Q: The target is the bacterial large ribosomal subunit protein bL12, and the binder is a nanobody.

Target: MADLKKFAEELVNLTVKEVNELAKILKEEYGIEPAAAAVAVAAPAAADAAPAAAEKTSFDVILKNAGGQKLQIVKLVKDLTGLGLKEAKAVVDAAPGPVKEGVSKEEAENIKKTLEESGAEVELK

Starting design: QVQLVESGGGSVQPGESLRLSCQASGRLSDFSAMAWYRQAPGKQRELVARISRYGYTYYGDSAWGRFTISRDNTRNTVYLQMTSLNVEDTAVYYCNGERYVSPDSLDLIEYWGRGTQVTVSS

Folding the sequences together gives this model.
């Protein structure tokens, strides 16, 4: 069995200086570009996300405003989430608010583009 | 004259897997969404999974993490892959399809198959 517990203990004991050097090595050797906040684990609360830490890999798609084609936006939200009609309408009526949470960058951008093409105002967070 | 025909049901032991199929008589693209529902004895029919015409999925609480819905538009077939089955998954599983009444309406017409029995017992 790999000794993952020992490895984890070594990681949490790194100094800020050592963490910065590790981040540089990751960037230079593996092409990974973490944000300092994500690497430093200075974020509140749920800092123990997967090792994909430095660059944001999970996005929330926020519907800011349905625009002038609300009926079409309800249909699109249903199509883009798999929700039932009642639930999709509730999401649109609750704008501003999330349409979908915890999706990849590529998926979030596709959803945003599709909604914006029908006149909605959308933000990724 | 839309018909949905389920198949692949049967009896399995706990921990085993089963794949359900739903064959549509029309094009899957004519539906805004396809879904699997189930009804256990003495319980209300509940959503298991839904897949939109764009391929986005939603799972009910009982299916999350264990079941996968998928679609094959060239075969006009929707699948439900069920893994880690337990006795509480025993139910009749129904295929469902939805269409909008018109482009200018949010009203839906729903189509249902006859159901296929899944029994999980040791």
């Amino acid at each position: 069995m790999a000794d993952l517990k020992k490895f984890a203990e070594e990681l949490v004991n790194l100094t800020v200086k050592e963490v910065n050097e590790l981040a540089k090595i990751l960037k230079e050797e593996y092409g990974i570009e973490p944000a300092a906040a994500a690497v430093a684990v200075a974020a509140p609360a749920a800092a123990d996300a997967a090792p994909a830490a430095a660059e944001k890999t999970s996005f929330d798609v926020i519907l800011k405003n349905a625009g002038g084609q609300k009926l079409q936006i309800v249909k699109l939200v249903k199509d883009l989430t798999g929700l039932g009609l009642k639930e999709a309408k509730a999401v649109v009526d609750a704008a501003p608010g999330p349409v979908k949470e915890g999706v990849s960058k590529e998926e979030a951008e596709n959803i945003k583009k599709t909604l914006e093409e029908s006149g909605a105002e959308v933000e990724l967070k | 004259q839309v018909q949905l025909v389920e198949s692949g049901g049967g009896s399995v032991q706990p921990g085993e897997s089963l794949r359900l199929s739903c064959q549509a008589s029309g094009r899957l693209s004519d539906f805004s969404a396809m879904a699997w529902y189930r009804q256990a004895p003495g319980k209300q029919r509940e959503l298991v999974a839904r897949i939109s015409r764009y391929g986005y999925t939603y799972y009910g609480d009982s299916a999350w993490g264990r079941f996968t819905i998928s679609r094959d538009n060239t075969r006009n077939t929707v699948y439900l892959q069920m893994t880690s089955l337990n006795v509480e998954d025993t139910a009749v599983y129904y295929c469902n399809g939805e269409r909008y009444v018109s482009p200018d309406s949010l009203d839906l017409i729903e189509y249902w198959g006859r159901g296929t029995q899944v029994t999980v017992s040791s």

How does the design sit?

A: All structures and binding effects here are model predictions, not experimental findings. Numbering runs sequentially along each chain, without an antibody scheme. The binder's CDR2 meets target D79 through L83. In CDR3, E98 forms a salt bridge with target K78, while L106 and L108 cover a largely hydrophobic patch around target L85.

Q: Are A33Q, R50L, Y56M and S102L together expected to enhance or reduce affinity?

A: They are expected to reduce it sharply, leaving no reliable pose. R50 normally hydrogen-bonds to the backbone of target G82, which leucine's side chain cannot do, but any of the four replacements could contribute.

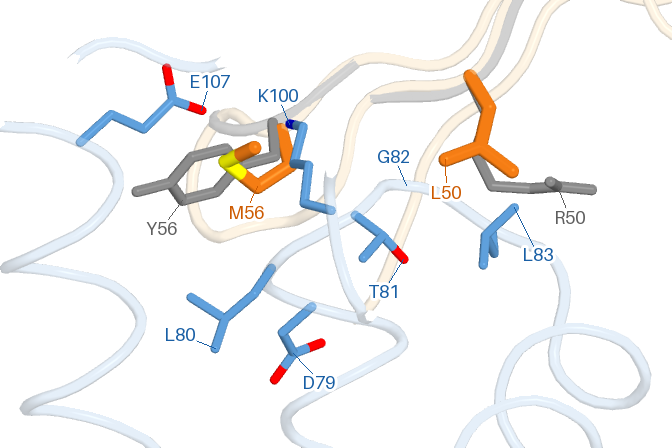
Y56M and R50L overlaid on the starting pose near target L80 to L83, with old side chains gray, new ones orange and target residues blue. These views use one predicted model apiece and draw its polar contacts as dashes; the discussion ignores those that don't recur across predictions.

Q: How do R50V, R53H, Y54N and D104M alter the interaction?

A: It is predicted to be greatly diminished, with no dependable placement. The mutant removes both arginines, including R53's salt bridge to target D79, and the ring of Y54. Their effects cannot be separated.

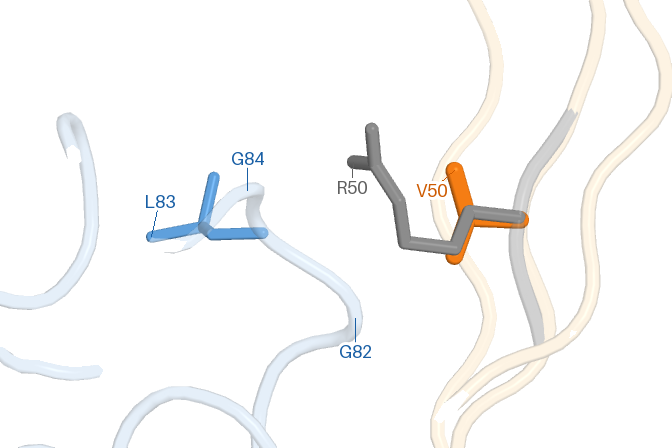
R50V overlaid on the starting pose beside target G82, L83 and G84.

Q: Would S102G strengthen the grip?

A: No, predicted binding stays roughly level. Serine only grazes target K75, and glycine's backbone hydrogen bond to it brings no evident benefit.

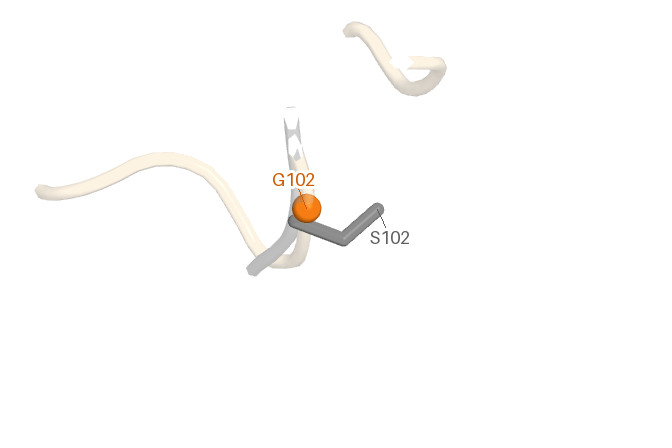
S102G, with no target residue near enough to draw.

Q: Could S52E cost the binder some grip?

A: Yes, the modelled grip loosens drastically and the pose becomes uncertain. S52 nestles against target D79 and hydrogen-bonds to its backbone. Glutamate probably fits poorly there, and it brings a like charge.

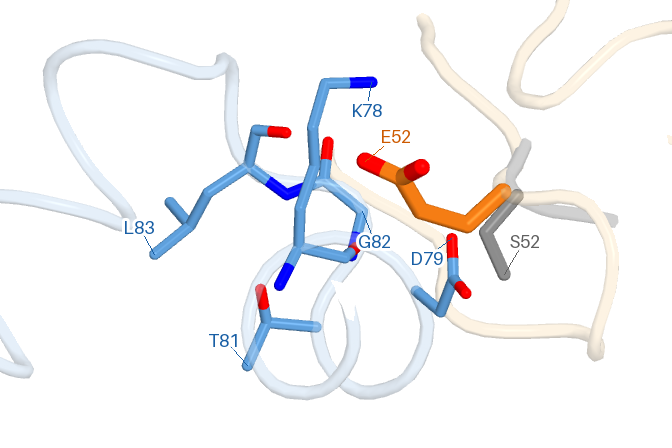
S52E overlaid on the starting pose near target K78, D79 and G82.

Q: Which way is Y56V expected to move affinity?

A: Upward, so this mutant becomes the working design. Valine keeps tyrosine's packing on target L80 and T81 but no longer reaches target E107. A compact side chain seems sufficient, though the contacts do not explain the gain.

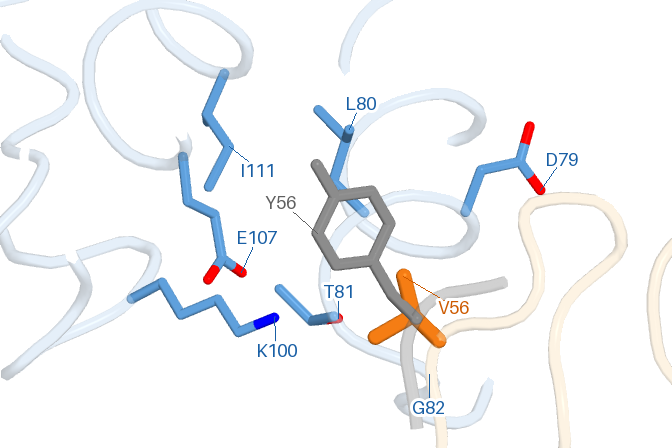
Y56V with target L80, T81 and E107.

Q: What do R50D, S52F, Y54W and L108K do to the interaction?

A: It is predicted to weaken severely, without a credible pose. Position 50 reverses charge, 52 and 54 grow beside target D79, and a charged lysine replaces the leucine against target L85. Any of these could be responsible.

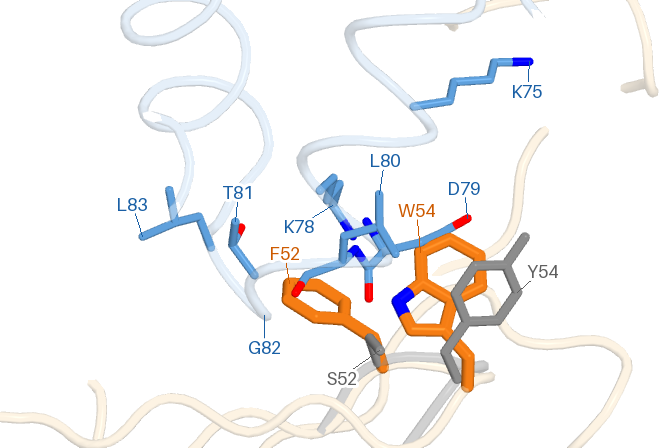
Y54W and S52F overlaid on the earlier pose near target K78, D79 and L80.

Q: Would R50T, Y54N, S105Y and L108F tighten binding?

A: No, predicted binding is far weaker, and no trustworthy pose emerges. Arginine's reach to target G82 and tyrosine's ring are removed, while bulky rings arrive at positions touching target K75 and L85. No single cause is isolated.

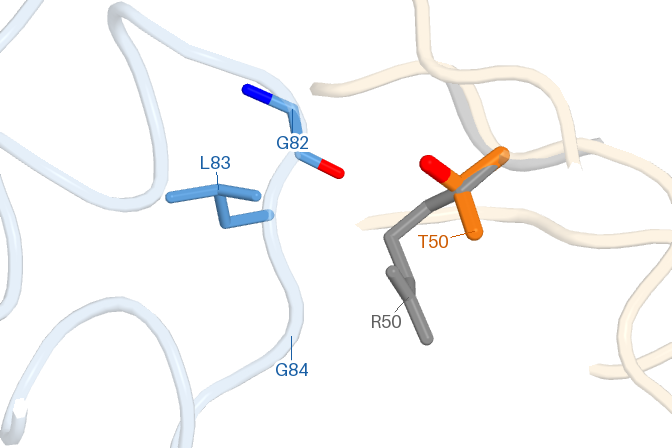
R50T overlaid on the earlier pose beside target G82, L83 and G84.

Q: Could R53Q loosen the grip?

A: Yes, in the prediction it does. Glutamine still lies against target D79 and adds a hydrogen bond to it. However, R50 loses its bond to target G82 and Y54 its packing on target L80, which may outweigh that addition.

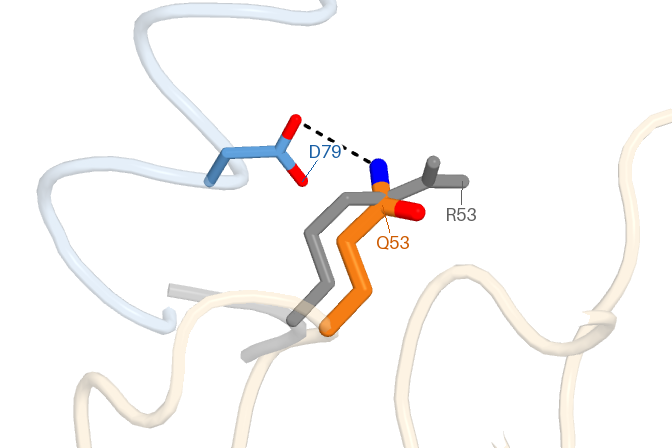
R53Q beside target D79.

Q: Is P103F expected to raise or lower affinity?

A: It is expected to do neither. The backbone bond to target K75 survives, and phenylalanine adds packing and a backbone bond to target Q72. These extra contacts are not enough to change the working design.

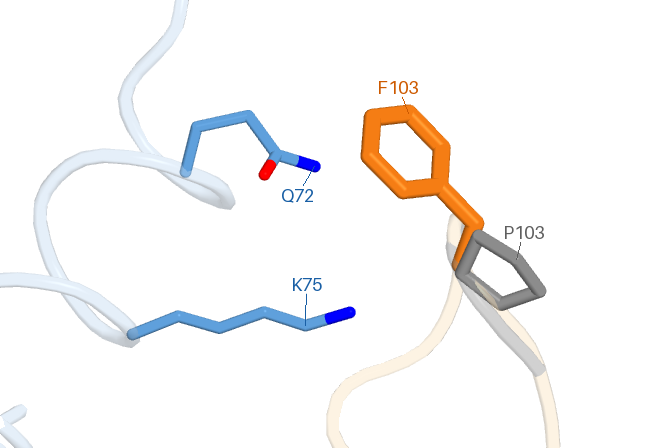
P103F near target Q72 and K75, with the old binder overlaid on the new pose.

Q: How does S52V affect the interaction?

A: It is greatly diminished in the model, which finds no convincing pose. Valine lacks serine's hydroxyl, and its branched side chain may crowd target D79.

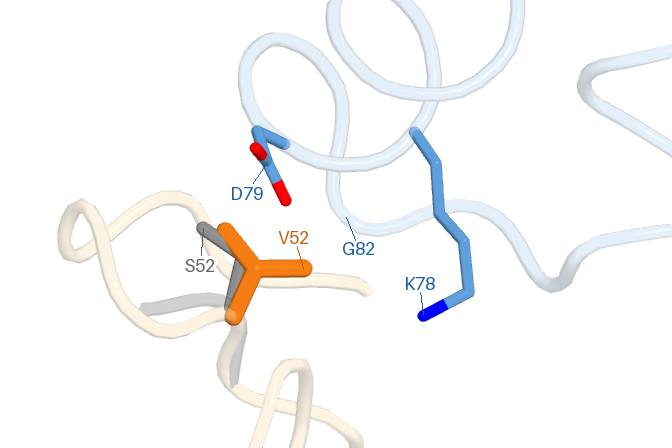
S52V overlaid on the earlier pose near target K78, D79 and G82.

Q: Would S52R strengthen the hold?

A: No, the computed hold is much weaker and the placement unresolved. Arginine could in principle pair with target D79, but as with glutamate and valine, the space serine occupies seems too tight.

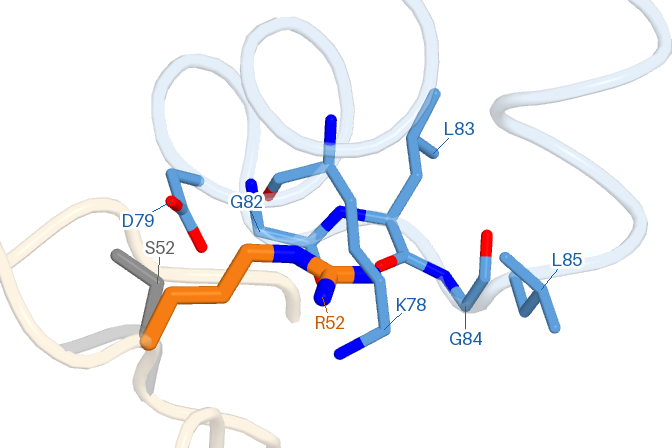
S52R overlaid on the earlier pose near target K78, D79 and L83.

Q: Could R50V by itself cost some grip?

A: Yes, a great deal in the prediction, with no reliable pose remaining. Valine cannot offer arginine's hydrogen bond to target G82 and has less reach toward target L83. Losing R50 may therefore also help explain the earlier combinations that replace it.

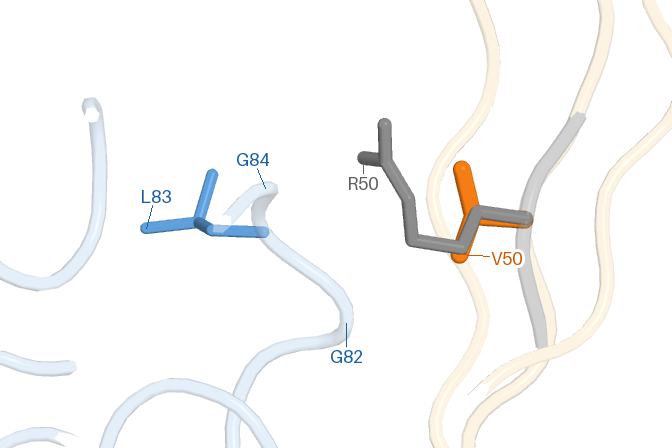
R50V overlaid on the earlier pose beside target G82, L83 and G84.

Q: Is Y54G expected to enhance or reduce affinity?

A: It is expected to reduce it. Tyrosine's packing on target D79 and L80 gives way to a backbone hydrogen bond to D79, which apparently cannot compensate alone.

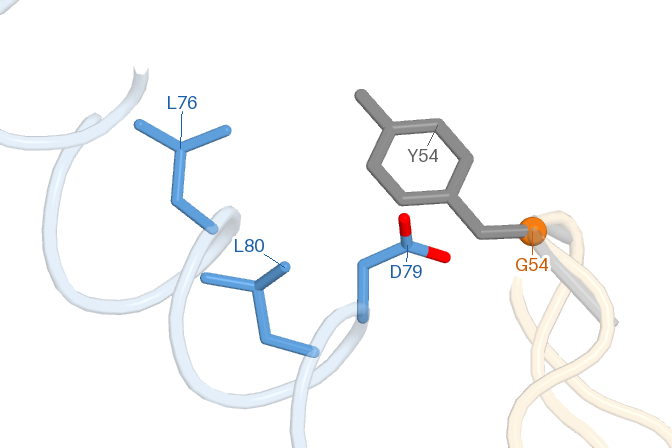
Y54G with target L76, D79 and L80.

Q: How does Y54S change the interaction?

A: It is predicted to be enhanced, and this becomes the working design. Serine also gives up the ring's packing, but hydrogen-bonds to both the side chain and backbone of target D79. S52 and R53 gain bonds to that aspartate too, and P103 gains one to target Q72. The hydroxyl, which glycine lacks, plausibly supports this polar network.

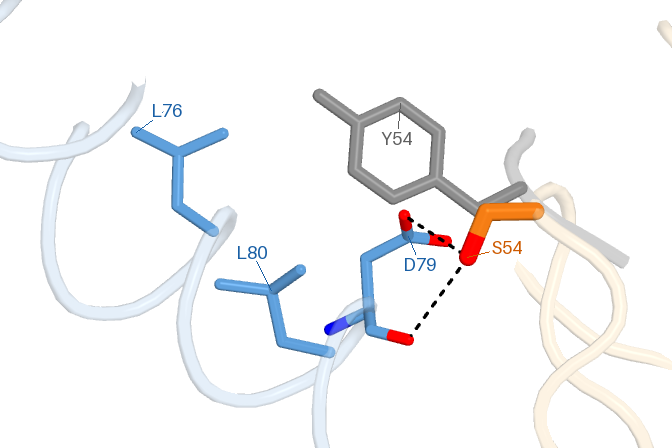
Y54S with target L76, D79 and L80.

Q: Would S32A, R53Q, L106I and E110Y strengthen the grip?

A: Yes, predicted binding improves, and all four carry forward. Q53 keeps arginine's backbone bond to target D79, and I106 packs against target L71, V74, K75 and L85, just as leucine does. A32 hardly meets the target, and Y110 makes no lasting contact. Meanwhile P103 loses its bond to target Q72, and R50 sits near the like-charged target K78. These contacts do not explain the gain, and no replacement can take individual credit.

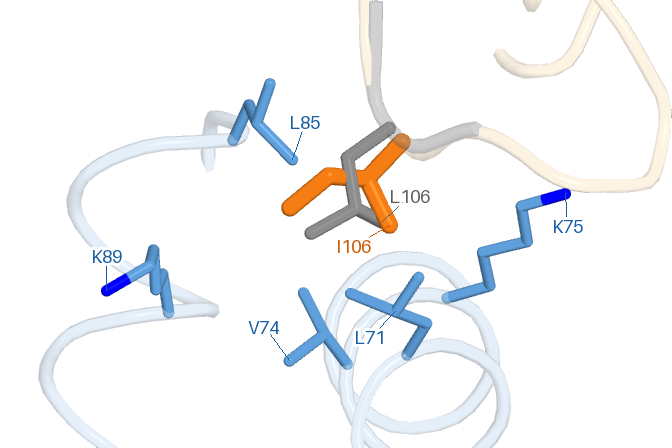
L106I among target L71, V74, K75 and L85.

Q: Could S52G weaken the hold?

A: Yes, the modelled hold weakens greatly. Serine's hydrogen bonds and packing with target D79 dwindle to a faint touch. Smallness alone seems insufficient here, so the hydroxyl probably matters too.

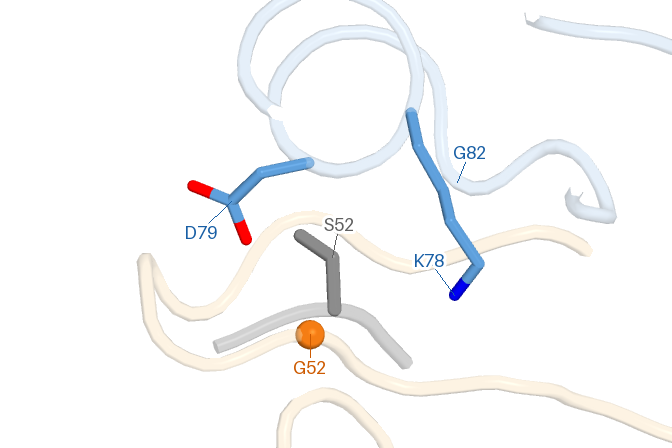
S52G near target K78, D79 and G82.

Q: Are V56Y, S102N, I106L and Y110E expected to raise or lower affinity?

A: They are expected to lower it. Tyrosine keeps valine's contact with target L80 but trades target T81 for K100, and S54 loses a bond to the backbone of target D79. Contacts at the other three positions are unchanged. This agrees with the earlier preference for V56, without isolating it.

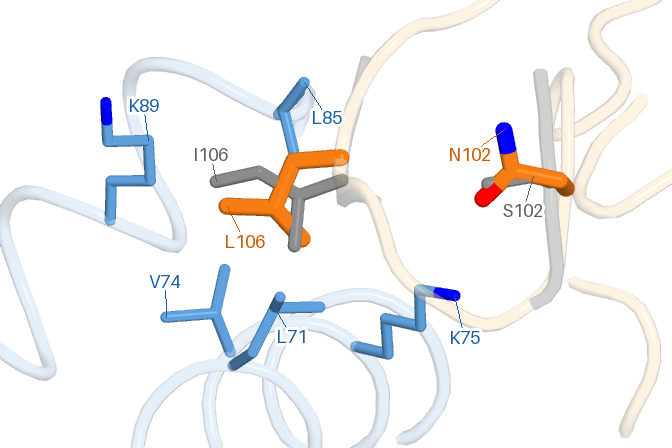
I106L and S102N with target L71, V74, K75 and L85.

Q: Which design comes out best overall?

A: The one carrying S32A, R53Q, Y54S, Y56V, L106I and E110Y. It is predicted to bind far better than the start, with a confidently modelled interface.

Final design: QVQLVESGGGSVQPGESLRLSCQASGRLSDFAAMAWYRQAPGKQRELVARISQSGVTYYGDSAWGRFTISRDNTRNTVYLQMTSLNVEDTAVYYCNGERYVSPDSIDLIYYWGRGTQVTVSS

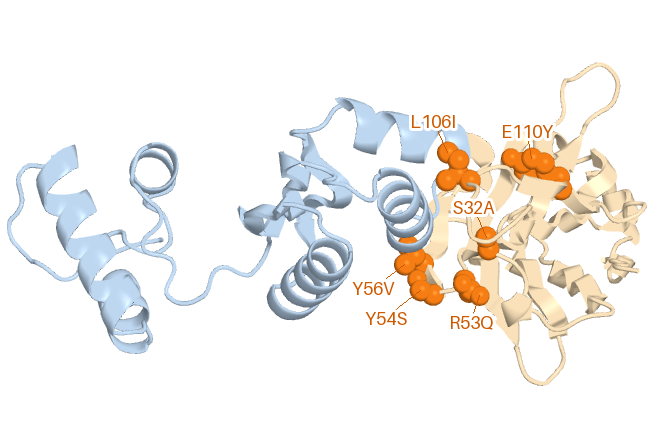
The final complex, target pale blue and binder pale orange, with side chains that differ from the start as orange spheres.

Q: What does this target want from a binder?

A: The predictions favor small hydroxyl side chains around target D79, namely serines at binder positions 52 and 54. They also favor R50 reaching the backbone of target G82, and compact V56 against target L80 and T81. Q53 appears in the best design, although introducing it alone beside Y54 lowers predicted affinity.

In CDR3, the favored design has an aliphatic residue at 106 and leucine at 108 on the patch around target L85, E98 paired with target K78, and backbone bonds to target K75, though these are not tested individually. Positions 102 and 103 tolerate the single replacements tried. The predictions argue against shortening R50, enlarging S52, or putting glycine at 52 or 54.